Designing an antibody Fv against a cytochrome b5 heme-binding domain

An antibody loop meeting a surface of helix and strand faces two chemical demands: it must cover greasy side chains, and it must replace the water it strips from polar groups. This site, on a cytochrome b5 heme-binding domain-containing protein from Actinomycetes, poses both, since serines and asparagines lie beside leucines and aromatic rings. Every structure and outcome described here is a computational prediction, and none has been measured.

Target sequence: MGYTMDQVKANNTSASCWTVIDNNVYNLTNWISSHPGGAGAIRSLCGVDGTSSFKAQHANQSNPASRLSSYLLGPLSR

Starting Fv, with its heavy and light variable domains: VH: EVQLQQSGPELVKPGASVKISCKASGYTFTNSFMNWVKQSPEKSLEWIGEMHPYVGITTYNQNFKAKATLTVDQSSSTAYMQLKSLTSEDSAVYYCARRLVPPPPNEEQIMDVWGTGTTVTVSS VL: DIQMTQSPASLSASVGATVTITCRTSENIYNKLAWYQQRQGKSPQLLVYAASKLADGVPSRFSGSGSGTQYSLKINSLQSEDVARYYCQHILFPPFTFGGGTQLEIK

Residues are numbered sequentially along each chain, without a standard antibody scheme. At the outset, heavy CDR-H2 lies against target Leu72 and Pro75, CDR-H3 reaches target Trp18, Asn27, Asn30 and Leu73, and the light chain touches target Ser34, Arg67 and Ser70. Each round mutates the best design so far, called the incumbent, and is compared with it.

Round 1. The mutation is heavy Y54P, in CDR-H2, where Tyr54 rests on target Pro75. In this model, it appears to leave the Fv worse at binding the target. The variant cannot be placed reliably, so its contacts are unknown. Proline probably forfeits the favorable meeting of an aromatic face with the target's proline ring, and may also strain the loop. Tyr54 stays.

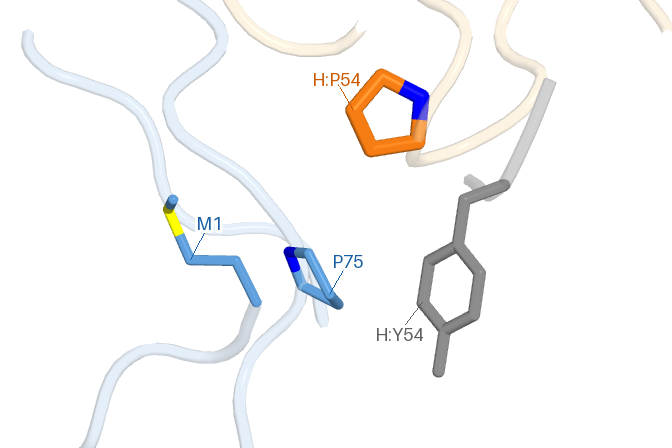
Heavy Y54P near target Met1 and Pro75, with the old side chain gray, the new one orange and target residues blue. Here and below, any dashes link polar atoms that lie close in one sampled model; only those that persist from model to model count as bonds in the text.

Round 2. Heavy I57L alters a CDR-H2 residue that lies against target Leu72. Relative to the incumbent, the mutation seems to favor complex formation. Leu57 keeps that contact and also reaches target Ser69, while light Phe93 picks up target His35. Moving the branch one carbon farther from the backbone likely gives a closer fit with the same nonpolar chemistry. The variant becomes the incumbent.

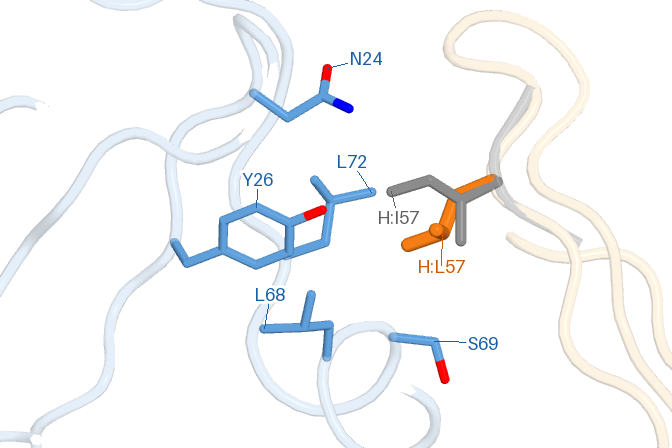
Heavy I57L with target Asn24, Tyr26, Leu68, Ser69 and Leu72.

Round 3. Heavy R99S replaces the CDR-H3 arginine that hydrogen bonds to the backbone of target Ser69. It is predicted to reduce affinity sharply, and no dependable complex emerges. Arginine carries its hydrogen bond donors on a long arm, and serine is presumably too short to reach the same backbone. Arg99 is retained.

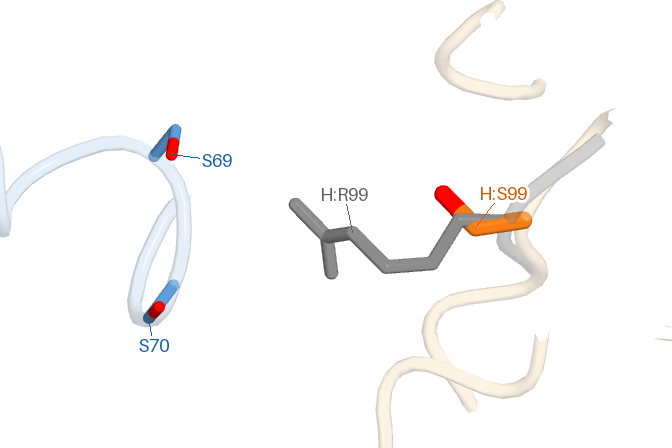
Heavy R99S, laid onto the earlier design's pose, beside target Ser69 and Ser70.

Round 4. Heavy Y54W + P103T changes two loops: Tyr54 in CDR-H2 sits on target Pro75, and Pro103 in CDR-H3 grazes target Tyr3. In the model, the pair appears to make the Fv a better binder. Trp54 spreads across target Met1, Gly2, Tyr3, Gly74 and Pro75, whereas Thr103 only brushes target Tyr3 and Leu73. Heavy His52 gains a hydrogen bond to the backbone of target Leu73, heavy Phe33 shifts from target Ser69 to Ser70, and heavy Glu50 loses its bond to target Ser69. The broad indole is a plausible source of the gain, but neither mutation is tested alone. Both are carried forward.

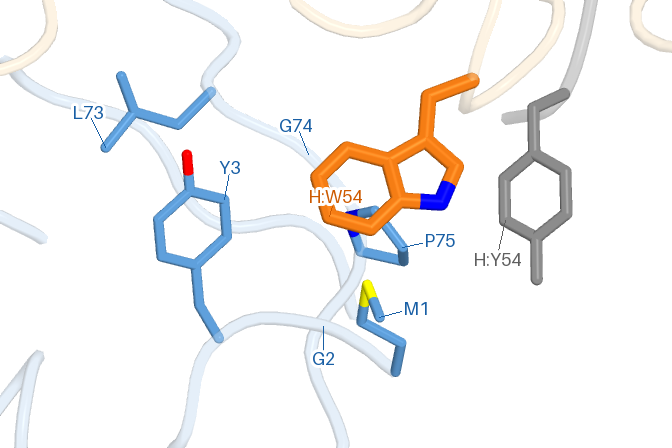
Heavy Y54W with target Met1, Gly2, Tyr3, Leu73, Gly74 and Pro75.

Round 5. Heavy P102S alters a CDR-H3 proline whose backbone hydrogen bonds to target Asn27 and whose ring nestles against target Tyr71 and Leu73. Against the incumbent, it seems to disfavor complex formation strongly, and the docking becomes uncertain. Proline supplies a compact nonpolar surface while restraining the backbone, and serine likely gives up both services. Pro102 remains.

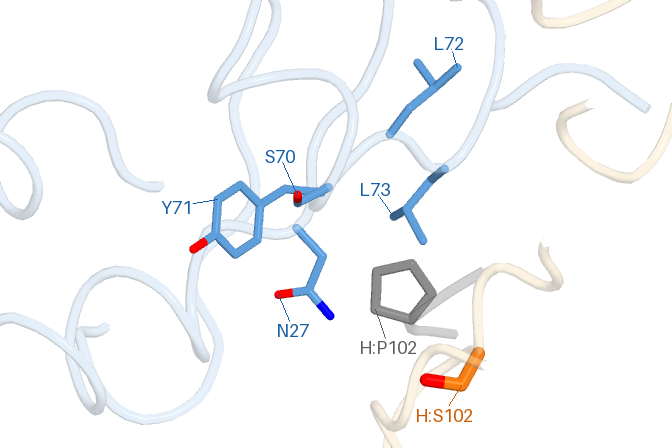
Heavy P102S among target Asn27, Ser70, Tyr71, Leu72 and Leu73.

Round 6. Heavy H52V + W54L makes two CDR-H2 positions aliphatic. His52 touches target Leu72 and bonds to the backbone of target Leu73, while Trp54 covers the target's N-terminus, Gly74 and Pro75. The pair is predicted to lower affinity greatly, with no trustworthy binding arrangement. Valine has no side-chain hydrogen bonding group and leucine lacks a broad flat face, so either could be responsible. Neither is kept.

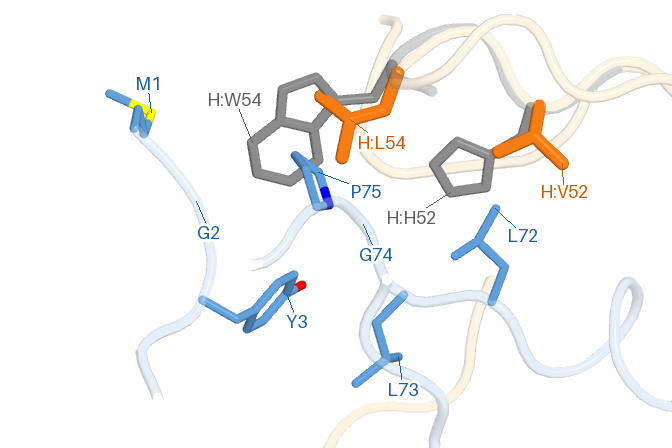
Heavy H52V + W54L, laid onto the earlier design's pose, with target Met1 to Tyr3 and Leu72 to Pro75.

Round 7. Heavy E107K reverses a charge in CDR-H3, where Glu107 hydrogen bonds to target Asn27 and, through its backbone, to target Asn30. The modelled Fv appears far worse at binding, and its position on the target is unresolved. A carboxylate accepts hydrogen bonds while lysine's amine donates them, so the pairing with the asparagine amide probably breaks down. Glu107 stays.

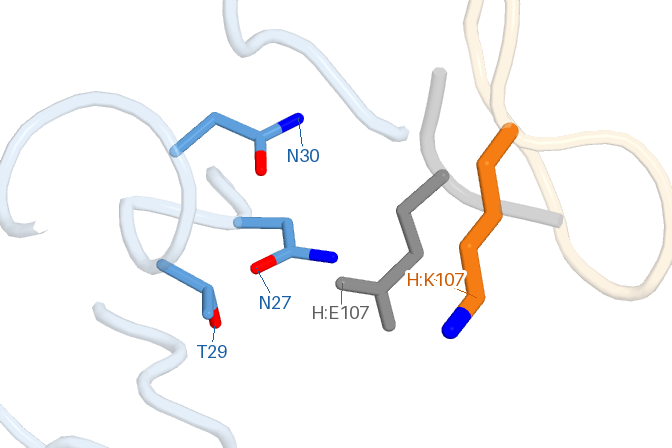
Heavy E107K beside target Asn27, Thr29 and Asn30.

Round 8. Heavy P102L returns to the proline that meets target Asn27, Tyr71 and Leu73. Relative to the incumbent, it seems to work heavily against complex formation, again without a credible docked structure. Leucine is nonpolar yet fares badly as serine does, which suggests that the ring's shape or its hold on the backbone matters more than greasiness alone. The incumbent is unchanged.

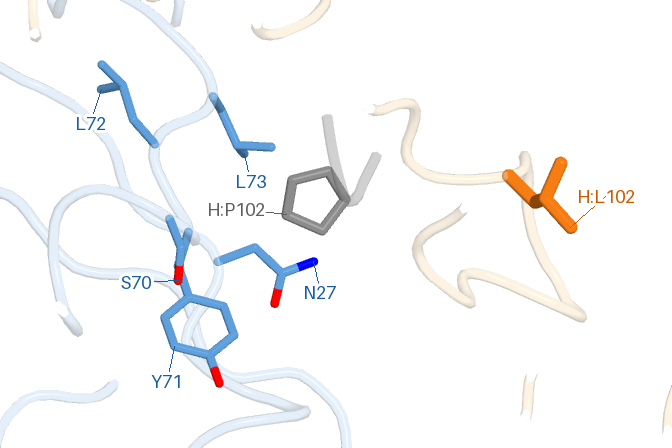
Heavy P102L, laid onto the earlier design's pose, among target Asn27 and Ser70 to Leu73.

Round 9. Heavy T59N changes a CDR-H2 threonine that, in the incumbent, hydrogen bonds to target Ser69. A large fall in affinity is predicted. Asn59 keeps the bond and adds contact with target Ser66, and heavy Phe33, Glu50 and Arg99 all engage target Ser69. However, heavy His52 loses its bond to the target Leu73 backbone, and heavy Trp54 leaves target Gly2. The Fv may be sliding toward a less favorable seating, for which the extra polar contacts do not compensate. Thr59 is retained.

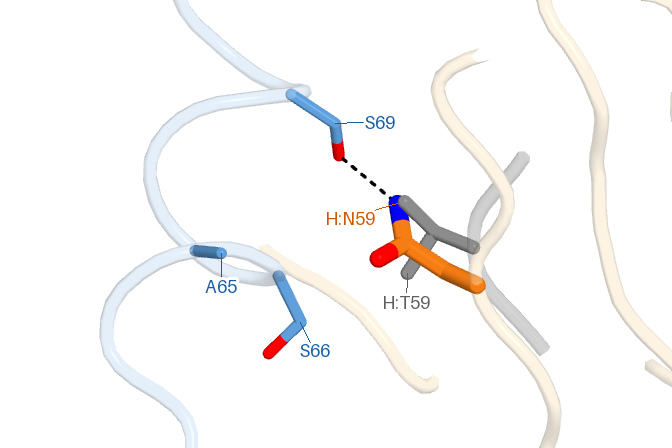
Heavy T59N with target Ala65, Ser66 and Ser69.

Round 10. Light I91N alters a CDR-L3 residue that has no persistent contact with the target. In this model, it appears to leave the Fv better at binding. Asn91 also stays clear of the target, and the hydrogen bond from heavy Thr59 to target Ser69 disappears. The contacts do not explain the gain, though an indirect effect on loop shape is possible. The variant becomes the incumbent.

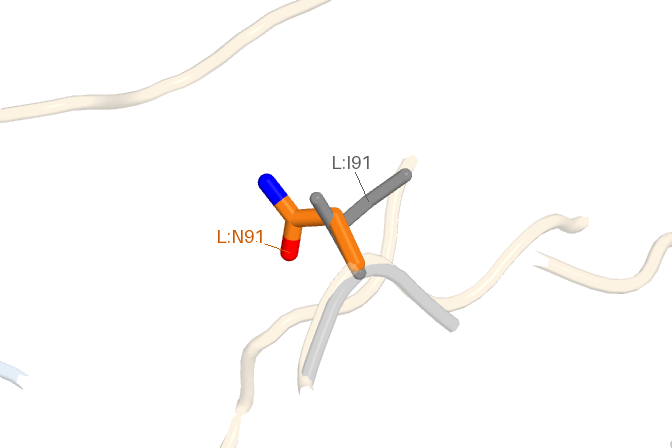
Light I91N, with no target residue close enough to be drawn.

Round 11. Light K32S shortens a CDR-L1 lysine that only skims target Asn30. Compared with the incumbent, it seems to disfavor complex formation markedly. Ser32 makes no lasting target contact, and although heavy Thr103 settles on target Leu73, heavy Gln109 loses its hydrogen bond to the target Ser70 backbone. The lysine may therefore help position the neighboring CDR-H3, a role its own target contacts would not reveal. Lys32 stays.

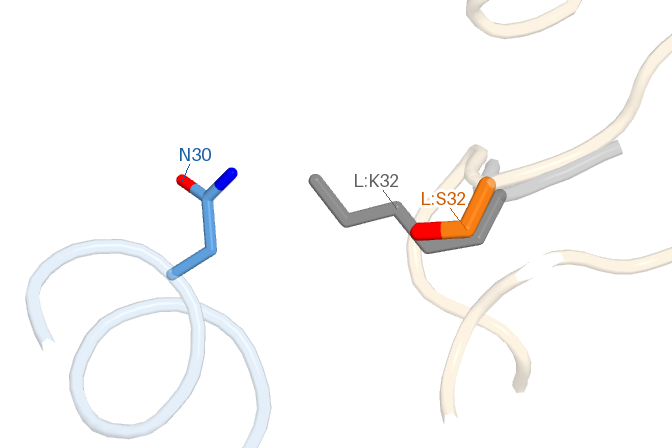
Light K32S near target Asn30.

Round 12. Light F93R replaces the CDR-L3 ring that lies against target His35 and Arg67. It is predicted to weaken affinity severely, and the Fv finds no convincing placement. The likely cost is the loss of an aromatic surface, compounded by a new positive charge beside the target's arginine. Phe93 remains.

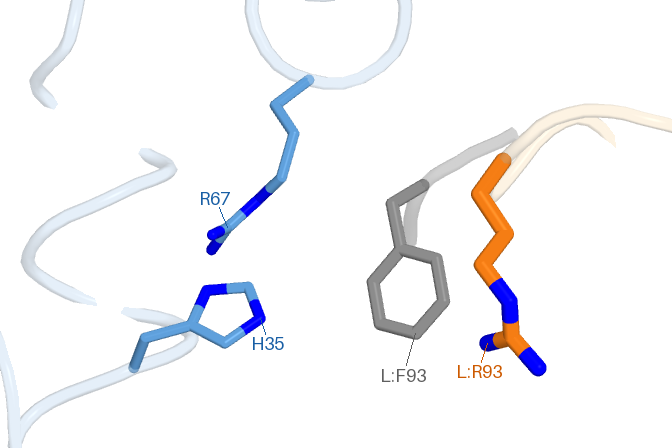
Light F93R with target His35 and Arg67.

Round 13. Heavy Q109H alters the CDR-H3 glutamine that hydrogen bonds to the backbone of target Ser70. In the model, the Fv appears much worse at binding, and the geometry of the complex is in doubt. Histidine can form hydrogen bonds, but its rigid ring probably cannot put a donor where the flexible glutamine does. The mutation is dropped.

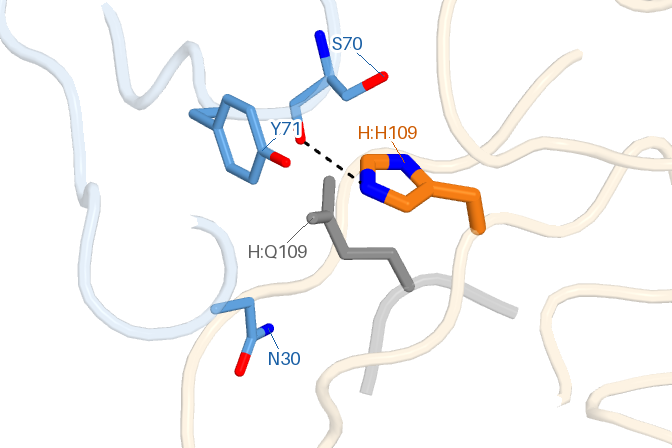
Heavy Q109H beside target Asn30, Ser70 and Tyr71.

Round 14. Light F93N revisits the phenylalanine next to target His35 and Arg67. Relative to the incumbent, it seems to disfavor complex formation, though less drastically than arginine does. Asn93 still touches target Arg67 but not His35, and heavy Thr59 regains its bond to target Ser69. A small neutral amide plausibly avoids charge repulsion while still covering less surface than the ring. Phe93 is kept.

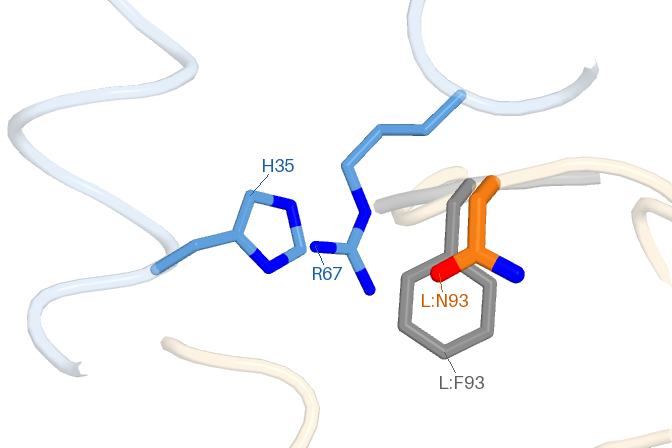
Light F93N with target His35 and Arg67.

Round 15. Light Y30S changes a CDR-L1 tyrosine that leans on target Ser34 and Pro36 in the incumbent. The mutation is predicted to enhance affinity. Ser30 gives up target Pro36 but stays against target Ser34 and hydrogen bonds to its backbone. A short hydroxyl side chain may suit this polar helix end better than a bulky ring. The variant becomes the incumbent.

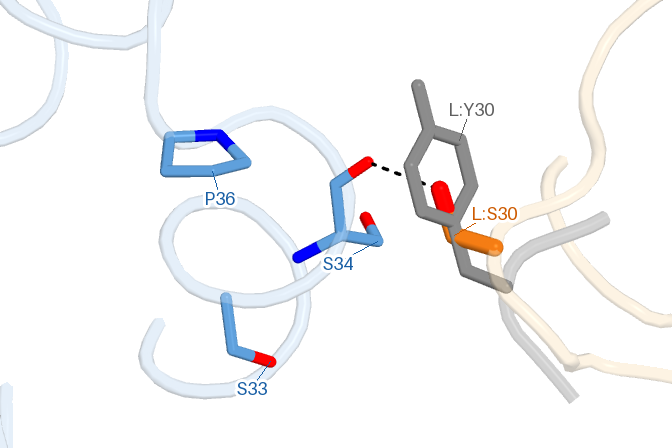
Light Y30S with target Ser33, Ser34 and Pro36.

Round 16. Heavy P102A trims the proline that now both bonds to and presses on target Asn27, besides touching target Tyr71 and Leu73. In this model, the Fv appears far worse at binding. Ala102 merely grazes target Leu73, and the bond to target Asn27 is gone. As in round 9, heavy Phe33 and Glu50 turn to target Ser69 while heavy His52 loses its backbone bond. With polar, large and small replacements all faring poorly, the proline ring itself seems to be needed. Pro102 stays.

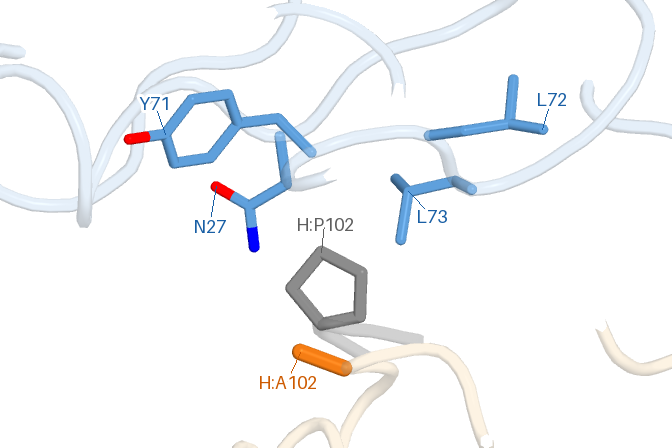
Heavy P102A among target Asn27, Tyr71, Leu72 and Leu73.

Round 17. Heavy T59K + P104R introduces two positive charges. Thr59 in CDR-H2 is by now only loosely in touch with target Ser66 and Ser69, and Pro104 in CDR-H3 rests on target Trp18. Against the incumbent, the pair seems to disfavor complex formation strongly. Lys59 hydrogen bonds to target Ser66, but Arg104 holds no stable contact. Heavy Thr103 takes over at target Trp18, and heavy Pro102 no longer packs against target Asn27 or Tyr71. Rearrangement of CDR-H3 is a likely cost, although the two mutations cannot be judged separately. Both are discarded.

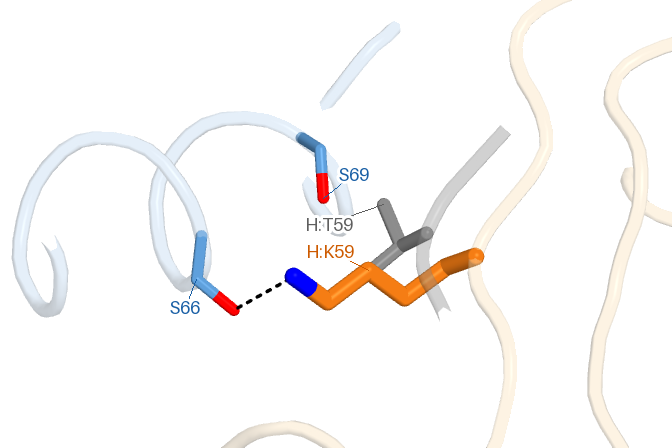
Heavy T59K beside target Ser66 and Ser69.

Round 18. Heavy Q109F again replaces the glutamine bonded to the target Ser70 backbone. It is predicted to reduce affinity, though less than histidine does. Phe109 lies against target Ser70 and Tyr71 without the hydrogen bond, and light Pro94 loses contact with target Ser66 and Ser70. Nonpolar packing probably repays only part of what the amide provides. Gln109 is retained.

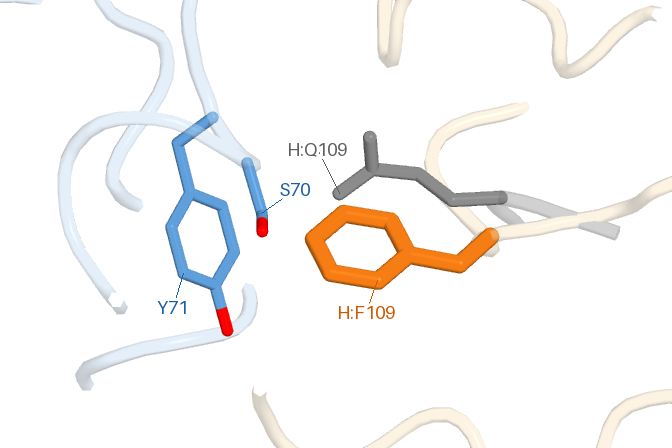
Heavy Q109F with target Ser70 and Tyr71.

The best design overall is the incumbent from round 15, which carries heavy Y54W + I57L + P103T and light Y30S + I91N. It is predicted to bind far better than the starting Fv, and its interface is modelled with confidence.

Final sequence: VH: EVQLQQSGPELVKPGASVKISCKASGYTFTNSFMNWVKQSPEKSLEWIGEMHPWVGLTTYNQNFKAKATLTVDQSSSTAYMQLKSLTSEDSAVYYCARRLVPTPPNEEQIMDVWGTGTTVTVSS VL: DIQMTQSPASLSASVGATVTITCRTSENISNKLAWYQQRQGKSPQLLVYAASKLADGVPSRFSGSGSGTQYSLKINSLQSEDVARYYCQHNLFPPFTFGGGTQLEIK

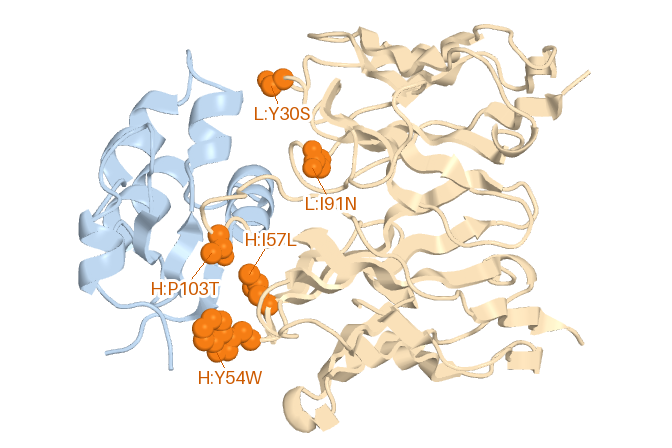
The whole final complex, with the target pale blue, the Fv pale orange and the side chains that differ from the start as orange spheres.

The predictions favor a binder that covers the target stretch from Leu72 to Pro75 with well-fitted rings and nonpolar side chains. Heavy Phe33, His52, Val55 and Leu57 surround target Leu72, and a broad aromatic at heavy 54 extends from target Pro75 to the N-terminus. In CDR-H3, heavy Val101 and Pro102 cover target Leu73, and heavy Pro104 rests on target Trp18. At the polar parts of the site, the models favor partners of the proper reach: heavy Arg99 and Gln109 for the target Ser70 backbone, heavy His52 for the target Leu73 backbone, and heavy Glu107 for target Asn27 and Asn30. On the light chain, they prefer a small hydroxyl at position 30 for target Ser34 and an aromatic at 93 against target Arg67, along with Lys32 and Asn91, whose effects seem indirect.

The predictions argue against replacing heavy Pro102, shortening heavy Arg99 or light Lys32, placing positive charge at heavy 107 or light 93, or putting proline at heavy 54 or a ring at heavy 109. They also favor leaving threonine at heavy 59, since added contacts with target Ser66 and Ser69 appear to be a poor trade when the hold around target Leu73 loosens.